# Side-chain edits in an antibody Fv modelled against the MsrB domain

A loop tryptophan, lying near a cysteine and a phenylalanine on neighbouring strands, distinguished the site studied on the MsrB domain of peptide methionine sulfoxide reductase MsrA/MsrB from Vibrio cholerae serotype O1. All structures and effects on binding were computed, and none was tested experimentally.

Target sequence: DEQIRAKLTSLQYKVTQRDGTERPFDNEYWDNKEEGIYVDIVSGEPLFSSTDKYDSKTGWPSFTQPLNSSYIVTKDDNSLFYTRTEVRSRFADSHLGHVFNDGPAPTGLRYCMNSAAMRFIPK

Starting Fv: VH: QVQLVQSGAEVKKPGASVKVSCKAFGYDFIYYGIHWVRQAPGQGLEWVGWIYPFDGETNYAQKFQGRVTMTRDTSISTAYMELSRLRSDDTAVYYCARQHNMGIMMDIWGQGTMVTVSS VL: DIQMTQSPSSVSASVGDRVTIACRASESVDDYLNWYQQRPGKAPQLLIYAADALQSGVPSRFSGSGSGTDFTLTINSLQPEDFATYYCQQLQSIPLTFGGGTKLEIK

Predicted starting complex, target first:
Amino acid sequence: DEQIRAKLTSLQYKVTQRDGTERPFDNEYWDNKEEGIYVDIVSGEPLFSSTDKYDSKTGWPSFTQPLNSSYIVTKDDNSLFYTRTEVRSRFADSHLGHVFNDGPAPTGLRYCMNSAAMRFIPK
Amino acid sequence: QVQLVQSGAEVKKPGASVKVSCKAFGYDFIYYGIHWVRQAPGQGLEWVGWIYPFDGETNYAQKFQGRVTMTRDTSISTAYMELSRLRSDDTAVYYCARQHNMGIMMDIWGQGTMVTVSS
Amino acid sequence: DIQMTQSPSSVSASVGDRVTIACRASESVDDYLNWYQQRPGKAPQLLIYAADALQSGVPSRFSGSGSGTDFTLTINSLQPEDFATYYCQQLQSIPLTFGGGTKLEIK
Repeated sequence: DEQIRAKLTSLQYKVTQRDGTERPFDNEYWDNKEEGIYVDIVSGEPLFSSTDKYDSKTGWPSFTQPLNSSYIVTKDDNSLFYTRTEVRSRFADSHLGHVFNDGPAPTGLRYCMNSAAMRFIPK
Repeated sequence: QVQLVQSGAEVKKPGASVKVSCKAFGYDFIYYGIHWVRQAPGQGLEWVGWIYPFDGETNYAQKFQGRVTMTRDTSISTAYMELSRLRSDDTAVYYCARQHNMGIMMDIWGQGTMVTVSS
Repeated sequence: DIQMTQSPSSVSASVGDRVTIACRASESVDDYLNWYQQRPGKAPQLLIYAADALQSGVPSRFSGSGSGTDFTLTINSLQPEDFATYYCQQLQSIPLTFGGGTKLEIK
């Protein structure tokens, strides 16, 4: 935890280690259209590809599926008045965001992610 | 601009029903829950319930269970609240407000709809 | 139900004053607490969400603090447009209860 805290900005730490959520339309990747992949900010594990990114018009970067599901862990989140599905990275155990069933075909999924939990690697 | 526009004032007799509409502009309606909150004259705010427009899931305050129905029409980006078996103490301004399911921000409110119940 | 108790119920203050409004929850709501401003005849407007996060467009003289059961809204250097009623609301569990309100009046 001390090593993680030393390597992250306050915002990155709050999001990944304290389950925080960034402001909509005021985060690094919400409108990023470049080709590449998104990796975990702590471990560098691959999470999402630009090819699965779409504009949900919500103000957070949104993806239809992970690059590789083996790096993604989901669990029920009952901390709010309705249950959500939290998304975490497998190895770093970073809070990434939430996945919803209101996404576009064919997956029907919207992975709504915090930019501060990821680092973009251009192609 | 992002806004919620509600239907006009209603005057009803006890025992009747009222249906208030809330039309969304300037954002993608299905990603934001719609809360209904009421305020009796000179009183505070009271939460009535919530609907998620994508699938129509609802949650109601127990006080209104059995008398309130919340629905939506996603083709016209409109949410509805119907309150039945009206009583004089249902007289209030009824507000709709949106909230994105990623967070707890109830950031945009409708202008309010006055519902008056009198004999 | 989680009860939300605001104090004081009203306060008189002058332009330039610092005003503090308290909100107490009957059980922990973590940081799932919002503050609203309501001017007479108008809909509520979000000021603070998640206990301490300032909503876009809200002046920096407003701030929120607290977690769990005890929360505070602070207005530094009160302005004429700040005379309104303020409400807290918990969003942790149904029903999403509001505090009773604090009416801020000009002295």

Numbering ran sequentially along each chain. The prefixes H: and L: marked the binder's heavy and light chains, and target residues had none. Initially, CDR-H3 lay against W60, F100 and C112, CDR-H1 and CDR-H2 met D102, and both chains contacted the S79–Y82 loop. Each design was made from, and compared with, the best so far, termed the parent sequence.

## H:F54N and H:H100Y

Compared with the parent sequence, the design carrying H:F54N and H:H100Y lost predicted affinity. H:F54 had rested on N101 and D102, and H:H100 on T58 and W60. One edit removed a ring and the other enlarged one, but no reliable pose emerged to separate their effects.

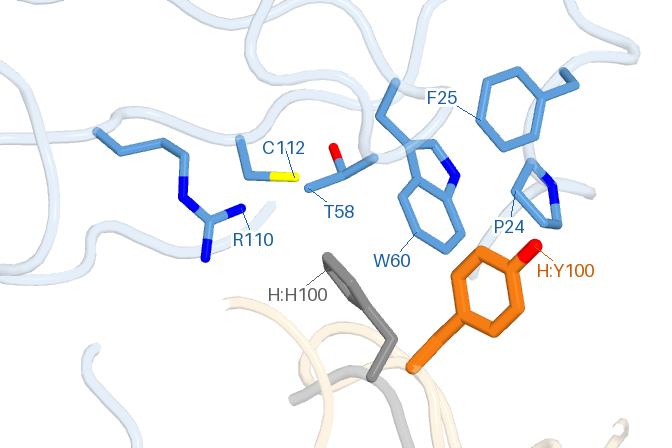
H:H100Y near T58 and W60, with the old side chain gray, the new one orange and target residues blue. These views use one predicted model apiece and draw its polar contacts as dashes; the text counts only contacts that most of the models share.

## H:F54Y and H:N101Y

With H:F54Y and H:N101Y, computed affinity decreased sharply. H:N101 had lain against Y82 and F100 and hydrogen-bonded to R110. Tyrosine may have fitted poorly there, although the new complex was too uncertain to tell.

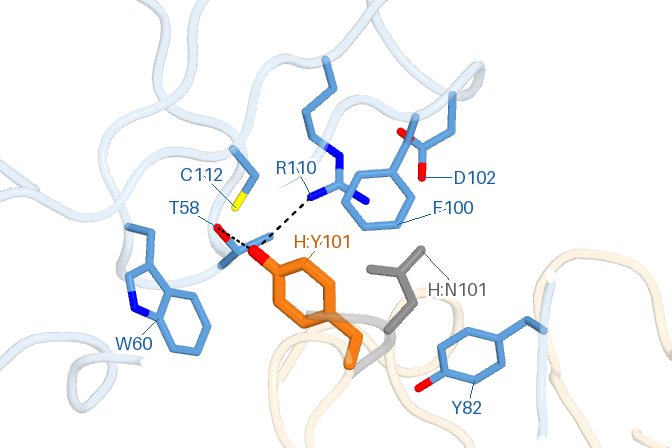
H:N101Y among Y82, F100 and R110.

## H:Y31W, H:F54H and H:M102N

After H:Y31W, H:F54H and H:M102N, modelled binding moved steeply downward. H:Y31 had covered S56, T58, D102 and R110, while H:M102 had nestled against T21, W60 and C112. A short amide plausibly suited that largely nonpolar pocket badly, but the pose was unresolved and no edit was isolated.

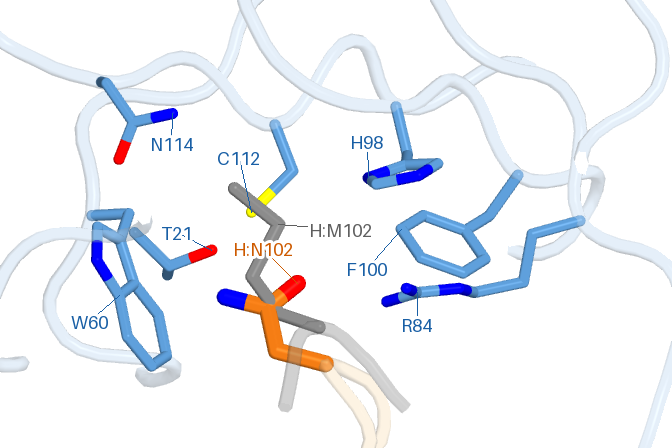
H:M102N beside T21, W60 and C112.

## H:Q99S, H:M105T and L:Y32T

In this binder, H:Q99S, H:M105T and L:Y32T reduced predicted binding. The pose shifted, although H:S99 preserved the hydrogen bond to Y82. The threonines, perhaps too short, replaced neither the contacts of H:M105 with P24 and W60 nor those of L:Y32 with S79 and L80.

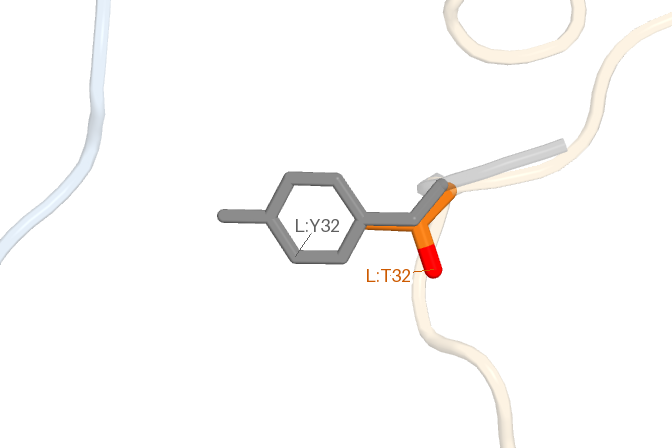
L:Y32T, with the old binder overlaid on the new pose and no target residue close enough to draw.

## H:N101F, L:Q92K and L:I94A

Once H:N101F, L:Q92K and L:I94A were introduced, the modelled binder became neither appreciably tighter nor weaker. H:F101 retained the contacts with Y82, R84 and F100 but lost the bond to R110. L:K92 added a hydrogen bond to the S79 backbone, whereas L:A94 largely withdrew from F81. Gains and losses may have cancelled, and the parent sequence stood.

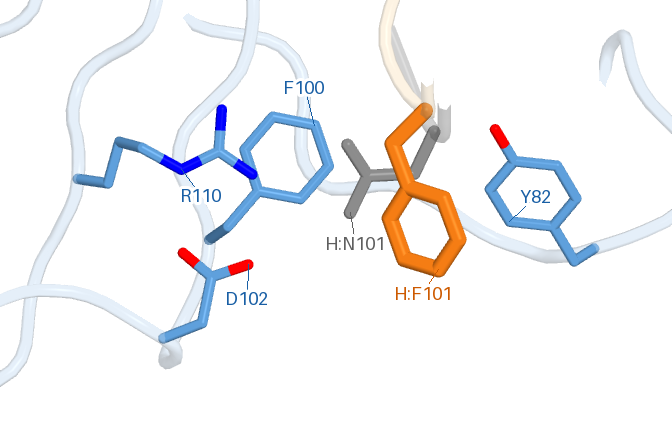
H:N101F beside Y82, F100 and R110.

## H:Y31E, H:F54N and L:Y49Q

For predicted binding, H:Y31E, H:F54N and L:Y49Q were very harmful. L:Y49 had only grazed R23, but both heavy-chain rings had lain against D102. Losing them and placing glutamate near that aspartate was plausibly unfavourable, though no dependable pose supported this inference.

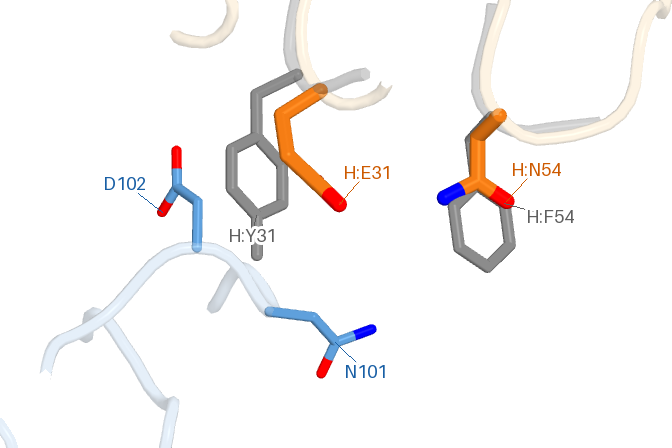
H:Y31E and H:F54N near N101 and D102, with the old binder overlaid on the new pose.

## H:Q99T, H:H100F and L:Q92K

Against the parent sequence, the design carrying H:Q99T, H:H100F and L:Q92K showed a loss of computed affinity. In a shifted pose, H:F100 met P24 and F25 instead of T58 and W60. Hydrogen bonds from H:Q99 to Y82 and from the L:Q92 backbone to F81 also disappeared, possibly adding to the cost.

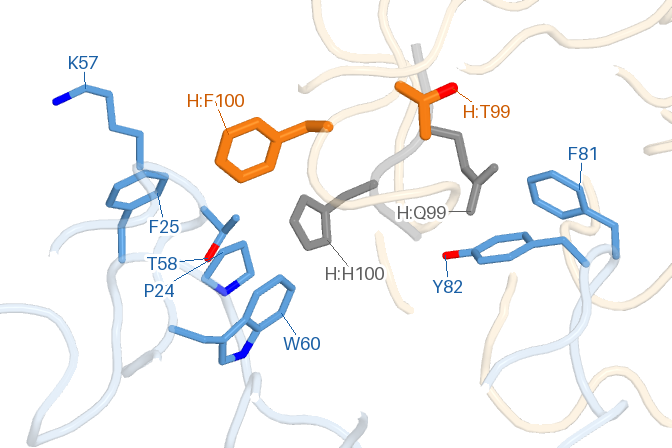
H:H100F and H:Q99T near P24, F25, W60 and Y82.

## H:N101Y and L:Y32D

With H:N101Y and L:Y32D, predicted affinity fell far below that of the parent sequence. The binder could not be placed reliably. Aspartate seemed a poor substitute for a ring against nonpolar L80, but tyrosine near Y82 and F100 could equally have been responsible.

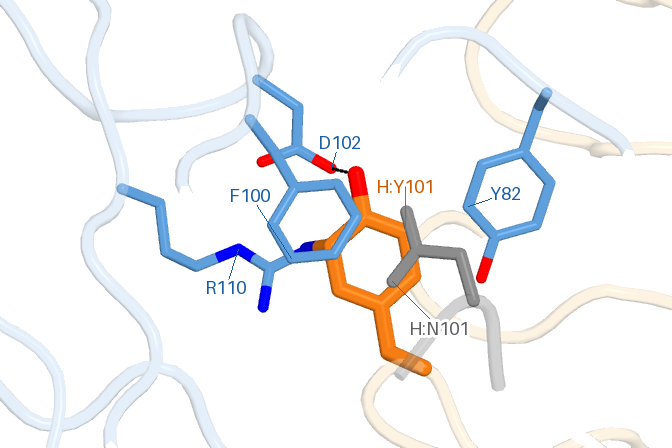
H:N101Y near Y82, F100, D102 and R110.

## H:D28T, H:Y32T and H:H100T

Modelled binding dropped steeply after H:D28T, H:Y32T and H:H100T. H:D28 and H:Y32 had brushed the S56–T58 stretch, and H:H100 had leaned on T58 and W60. Removing two rings may have left that loop poorly covered, although the new geometry was uncertain.

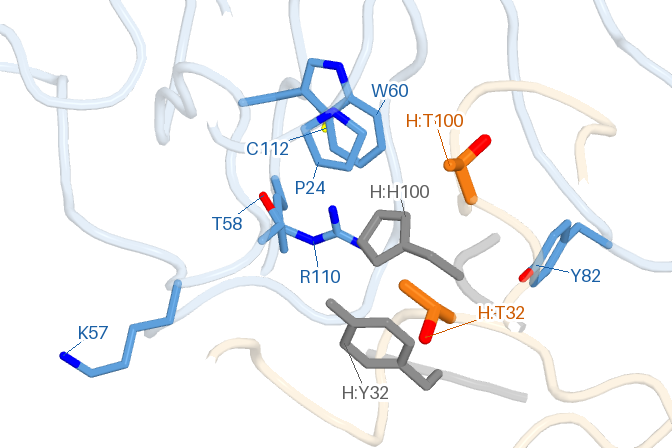
H:H100T and H:Y32T near K57, T58 and W60.

## L:Q92K

Alone, L:Q92K slightly reduced predicted binding. Glutamine's backbone had hydrogen-bonded to that of F81, whereas lysine merely skimmed S79, L80 and F81. The lost bond offered a plausible explanation.

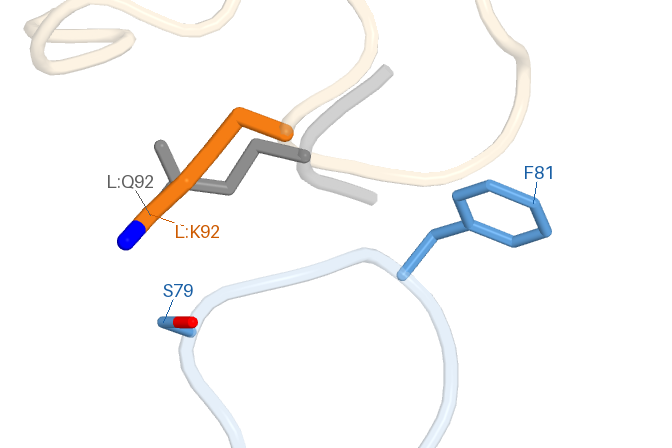
L:Q92K beside S79 and F81.

## H:H100L

Once H:H100L was introduced, the binder was predicted to hold about as tightly as before, and the edit was not retained. Leucine kept the contacts with T58 and W60 and added P24, suggesting that histidine's ring was dispensable. Losses elsewhere, including the H:N101 backbone bond to R84, may have offset the added packing.

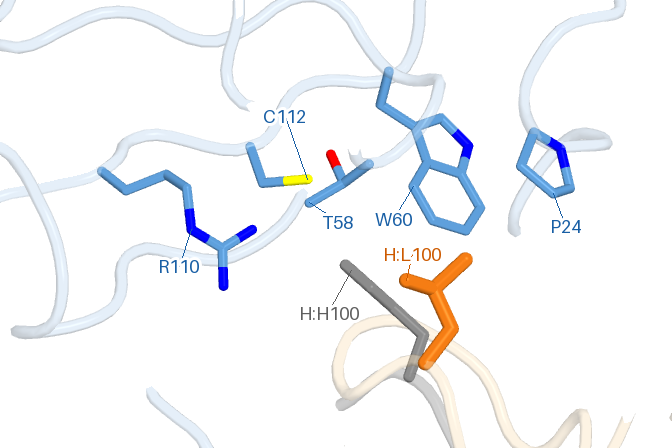
H:H100L beside P24, T58 and W60.

## H:Y31H, H:H100N and H:N101Y

For computed binding, H:Y31H, H:H100N and H:N101Y were strongly detrimental. The original residues had together spanned the site from S56 and W60 to Y82 and R110. No trustworthy pose explained the loss, though H:N101Y again accompanied a large decline.

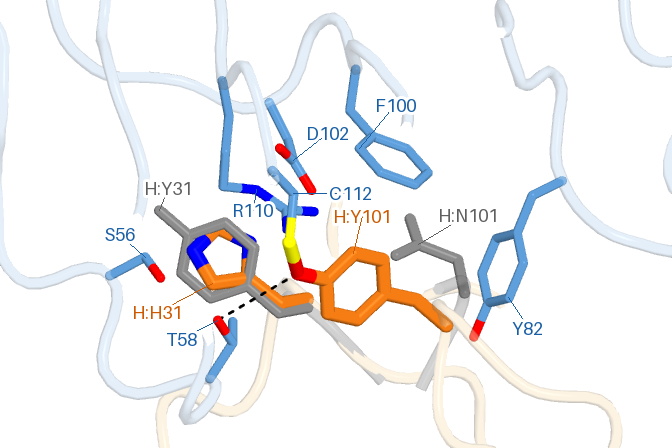
H:N101Y and H:Y31H near S56, Y82, F100 and R110.

## H:D28T, H:I30T and L:Q92K

The design carrying H:D28T, H:I30T and L:Q92K showed a large gain in predicted affinity and became the parent sequence. H:T28 still grazed S56, H:T30 now brushed D102, and H:Y31 gained a hydrogen bond to Y54. L:K92 bonded to the backbone of S79 in place of F81. Because L:Q92K alone had been slightly unfavourable, the gain probably involved the threonines, perhaps by settling CDR-H1. These modest contact changes did not explain its size.

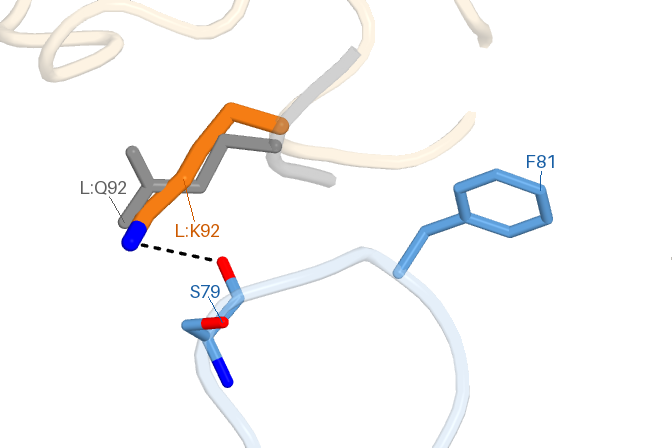
L:Q92K near S79 and F81.

## H:H100N and H:G103L

With H:H100N and H:G103L, computed affinity increased, and both edits were carried forward. H:N100 kept W60 but released T58. Where glycine had only skirted L80, Y82 and R84, H:L103 lay against T21, P24 and W60, while H:M105 left P24. Covering this largely nonpolar patch plausibly helped, although neither edit was examined alone.

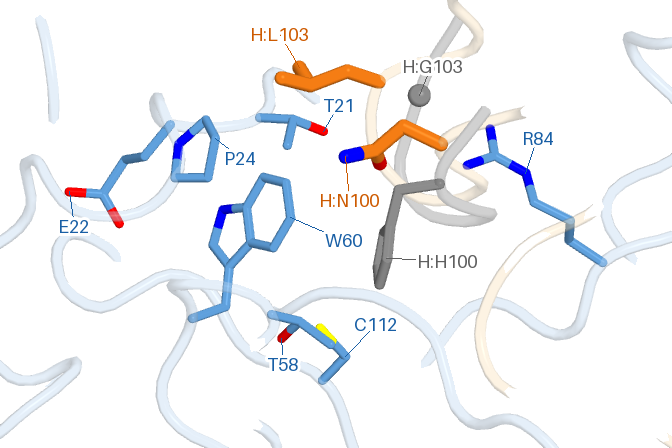
H:G103L and H:H100N near T21, P24 and W60.

## H:N101F

After H:N101F, modelled binding moved slightly upward, and this design became the parent sequence. Asparagine had by then hydrogen-bonded to Y82 and, through its backbone, to R84, while touching F100. Phenylalanine made backbone bonds to Y82 and R84 and lay against both Y82 and F100, aromatic neighbours that probably suited its ring.

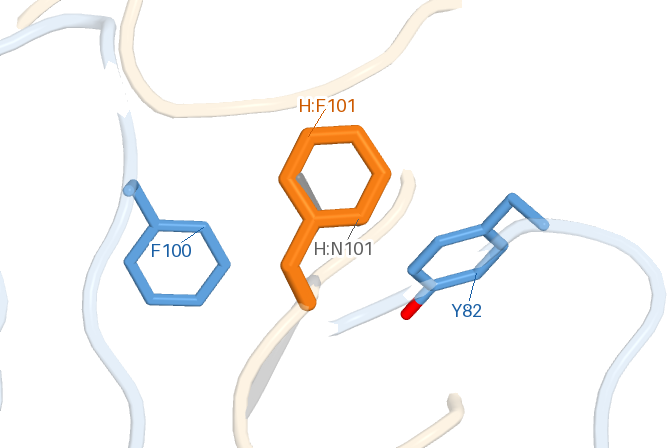
H:N101F beside Y82 and F100.

## H:Q99L, H:L103I and L:L96V

In this binder, H:Q99L, H:L103I and L:L96V scarcely altered predicted binding and were not kept. H:L99 remained peripheral, H:I103 held T21 and W60 without P24, and L:V96 lost F81. New contacts, including a hydrogen bond from L:Y32 to R84, may have compensated.

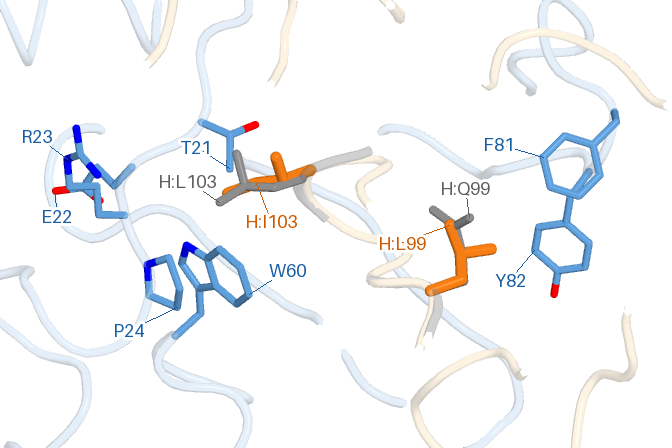
H:L103I and H:Q99L near T21, P24, W60 and F81.

## H:F101M and L:I94L

Once H:F101M and L:I94L were introduced, the modelled binder was essentially no tighter or weaker, and the parent sequence stood. Methionine reproduced phenylalanine's contacts with Y82, R84 and F100, and leucine still met F81. Similar nonpolar side chains apparently sufficed at both positions.

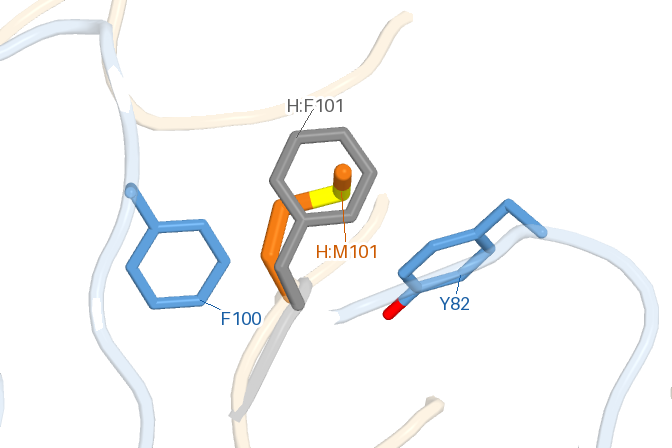
H:F101M beside Y82 and F100.

## H:D28T, H:I30T, H:H100N, H:N101F, H:G103L and L:Q92K

The best design overall combined these edits and was predicted to bind far better than the starting Fv.

Final sequence: VH: QVQLVQSGAEVKKPGASVKVSCKAFGYTFTYYGIHWVRQAPGQGLEWVGWIYPFDGETNYAQKFQGRVTMTRDTSISTAYMELSRLRSDDTAVYYCARQNFMLIMMDIWGQGTMVTVSS VL: DIQMTQSPSSVSASVGDRVTIACRASESVDDYLNWYQQRPGKAPQLLIYAADALQSGVPSRFSGSGSGTDFTLTINSLQPEDFATYYCQQLKSIPLTFGGGTKLEIK

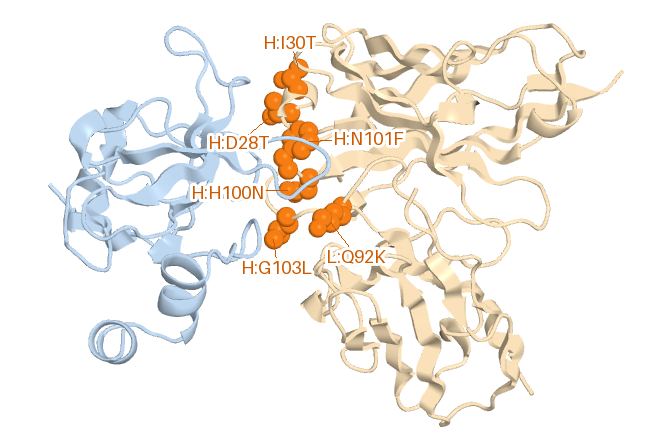
The whole final complex, with the target pale blue, the binder pale orange and side chains differing from the start as orange spheres.

For this target, the predictions favoured a largely nonpolar CDR-H3: H:M102 against W60, H98, F100 and C112, leucine or isoleucine at H:103 against T21 and W60, and phenylalanine or methionine at H:101 against Y82 and F100. Backbone hydrogen bonds tied this loop to Y82 and R84. Beside W60, H:100 accommodated histidine, leucine or asparagine.

Around that core, they favoured aromatic H:Y31, H:Y52 and H:F54 near D102, with small, neutral threonines at H:28 and H:30. H:H35, H:W50, L:I94 and L:L96 surrounded F81, and L:Y32 met S79 and L80. They argued against tyrosine at H:101, tyrosine, phenylalanine or threonine at H:100, and replacing H:Y31, H:F54, H:M102 or L:Y32, although each of these cautions rested on designs with several edits.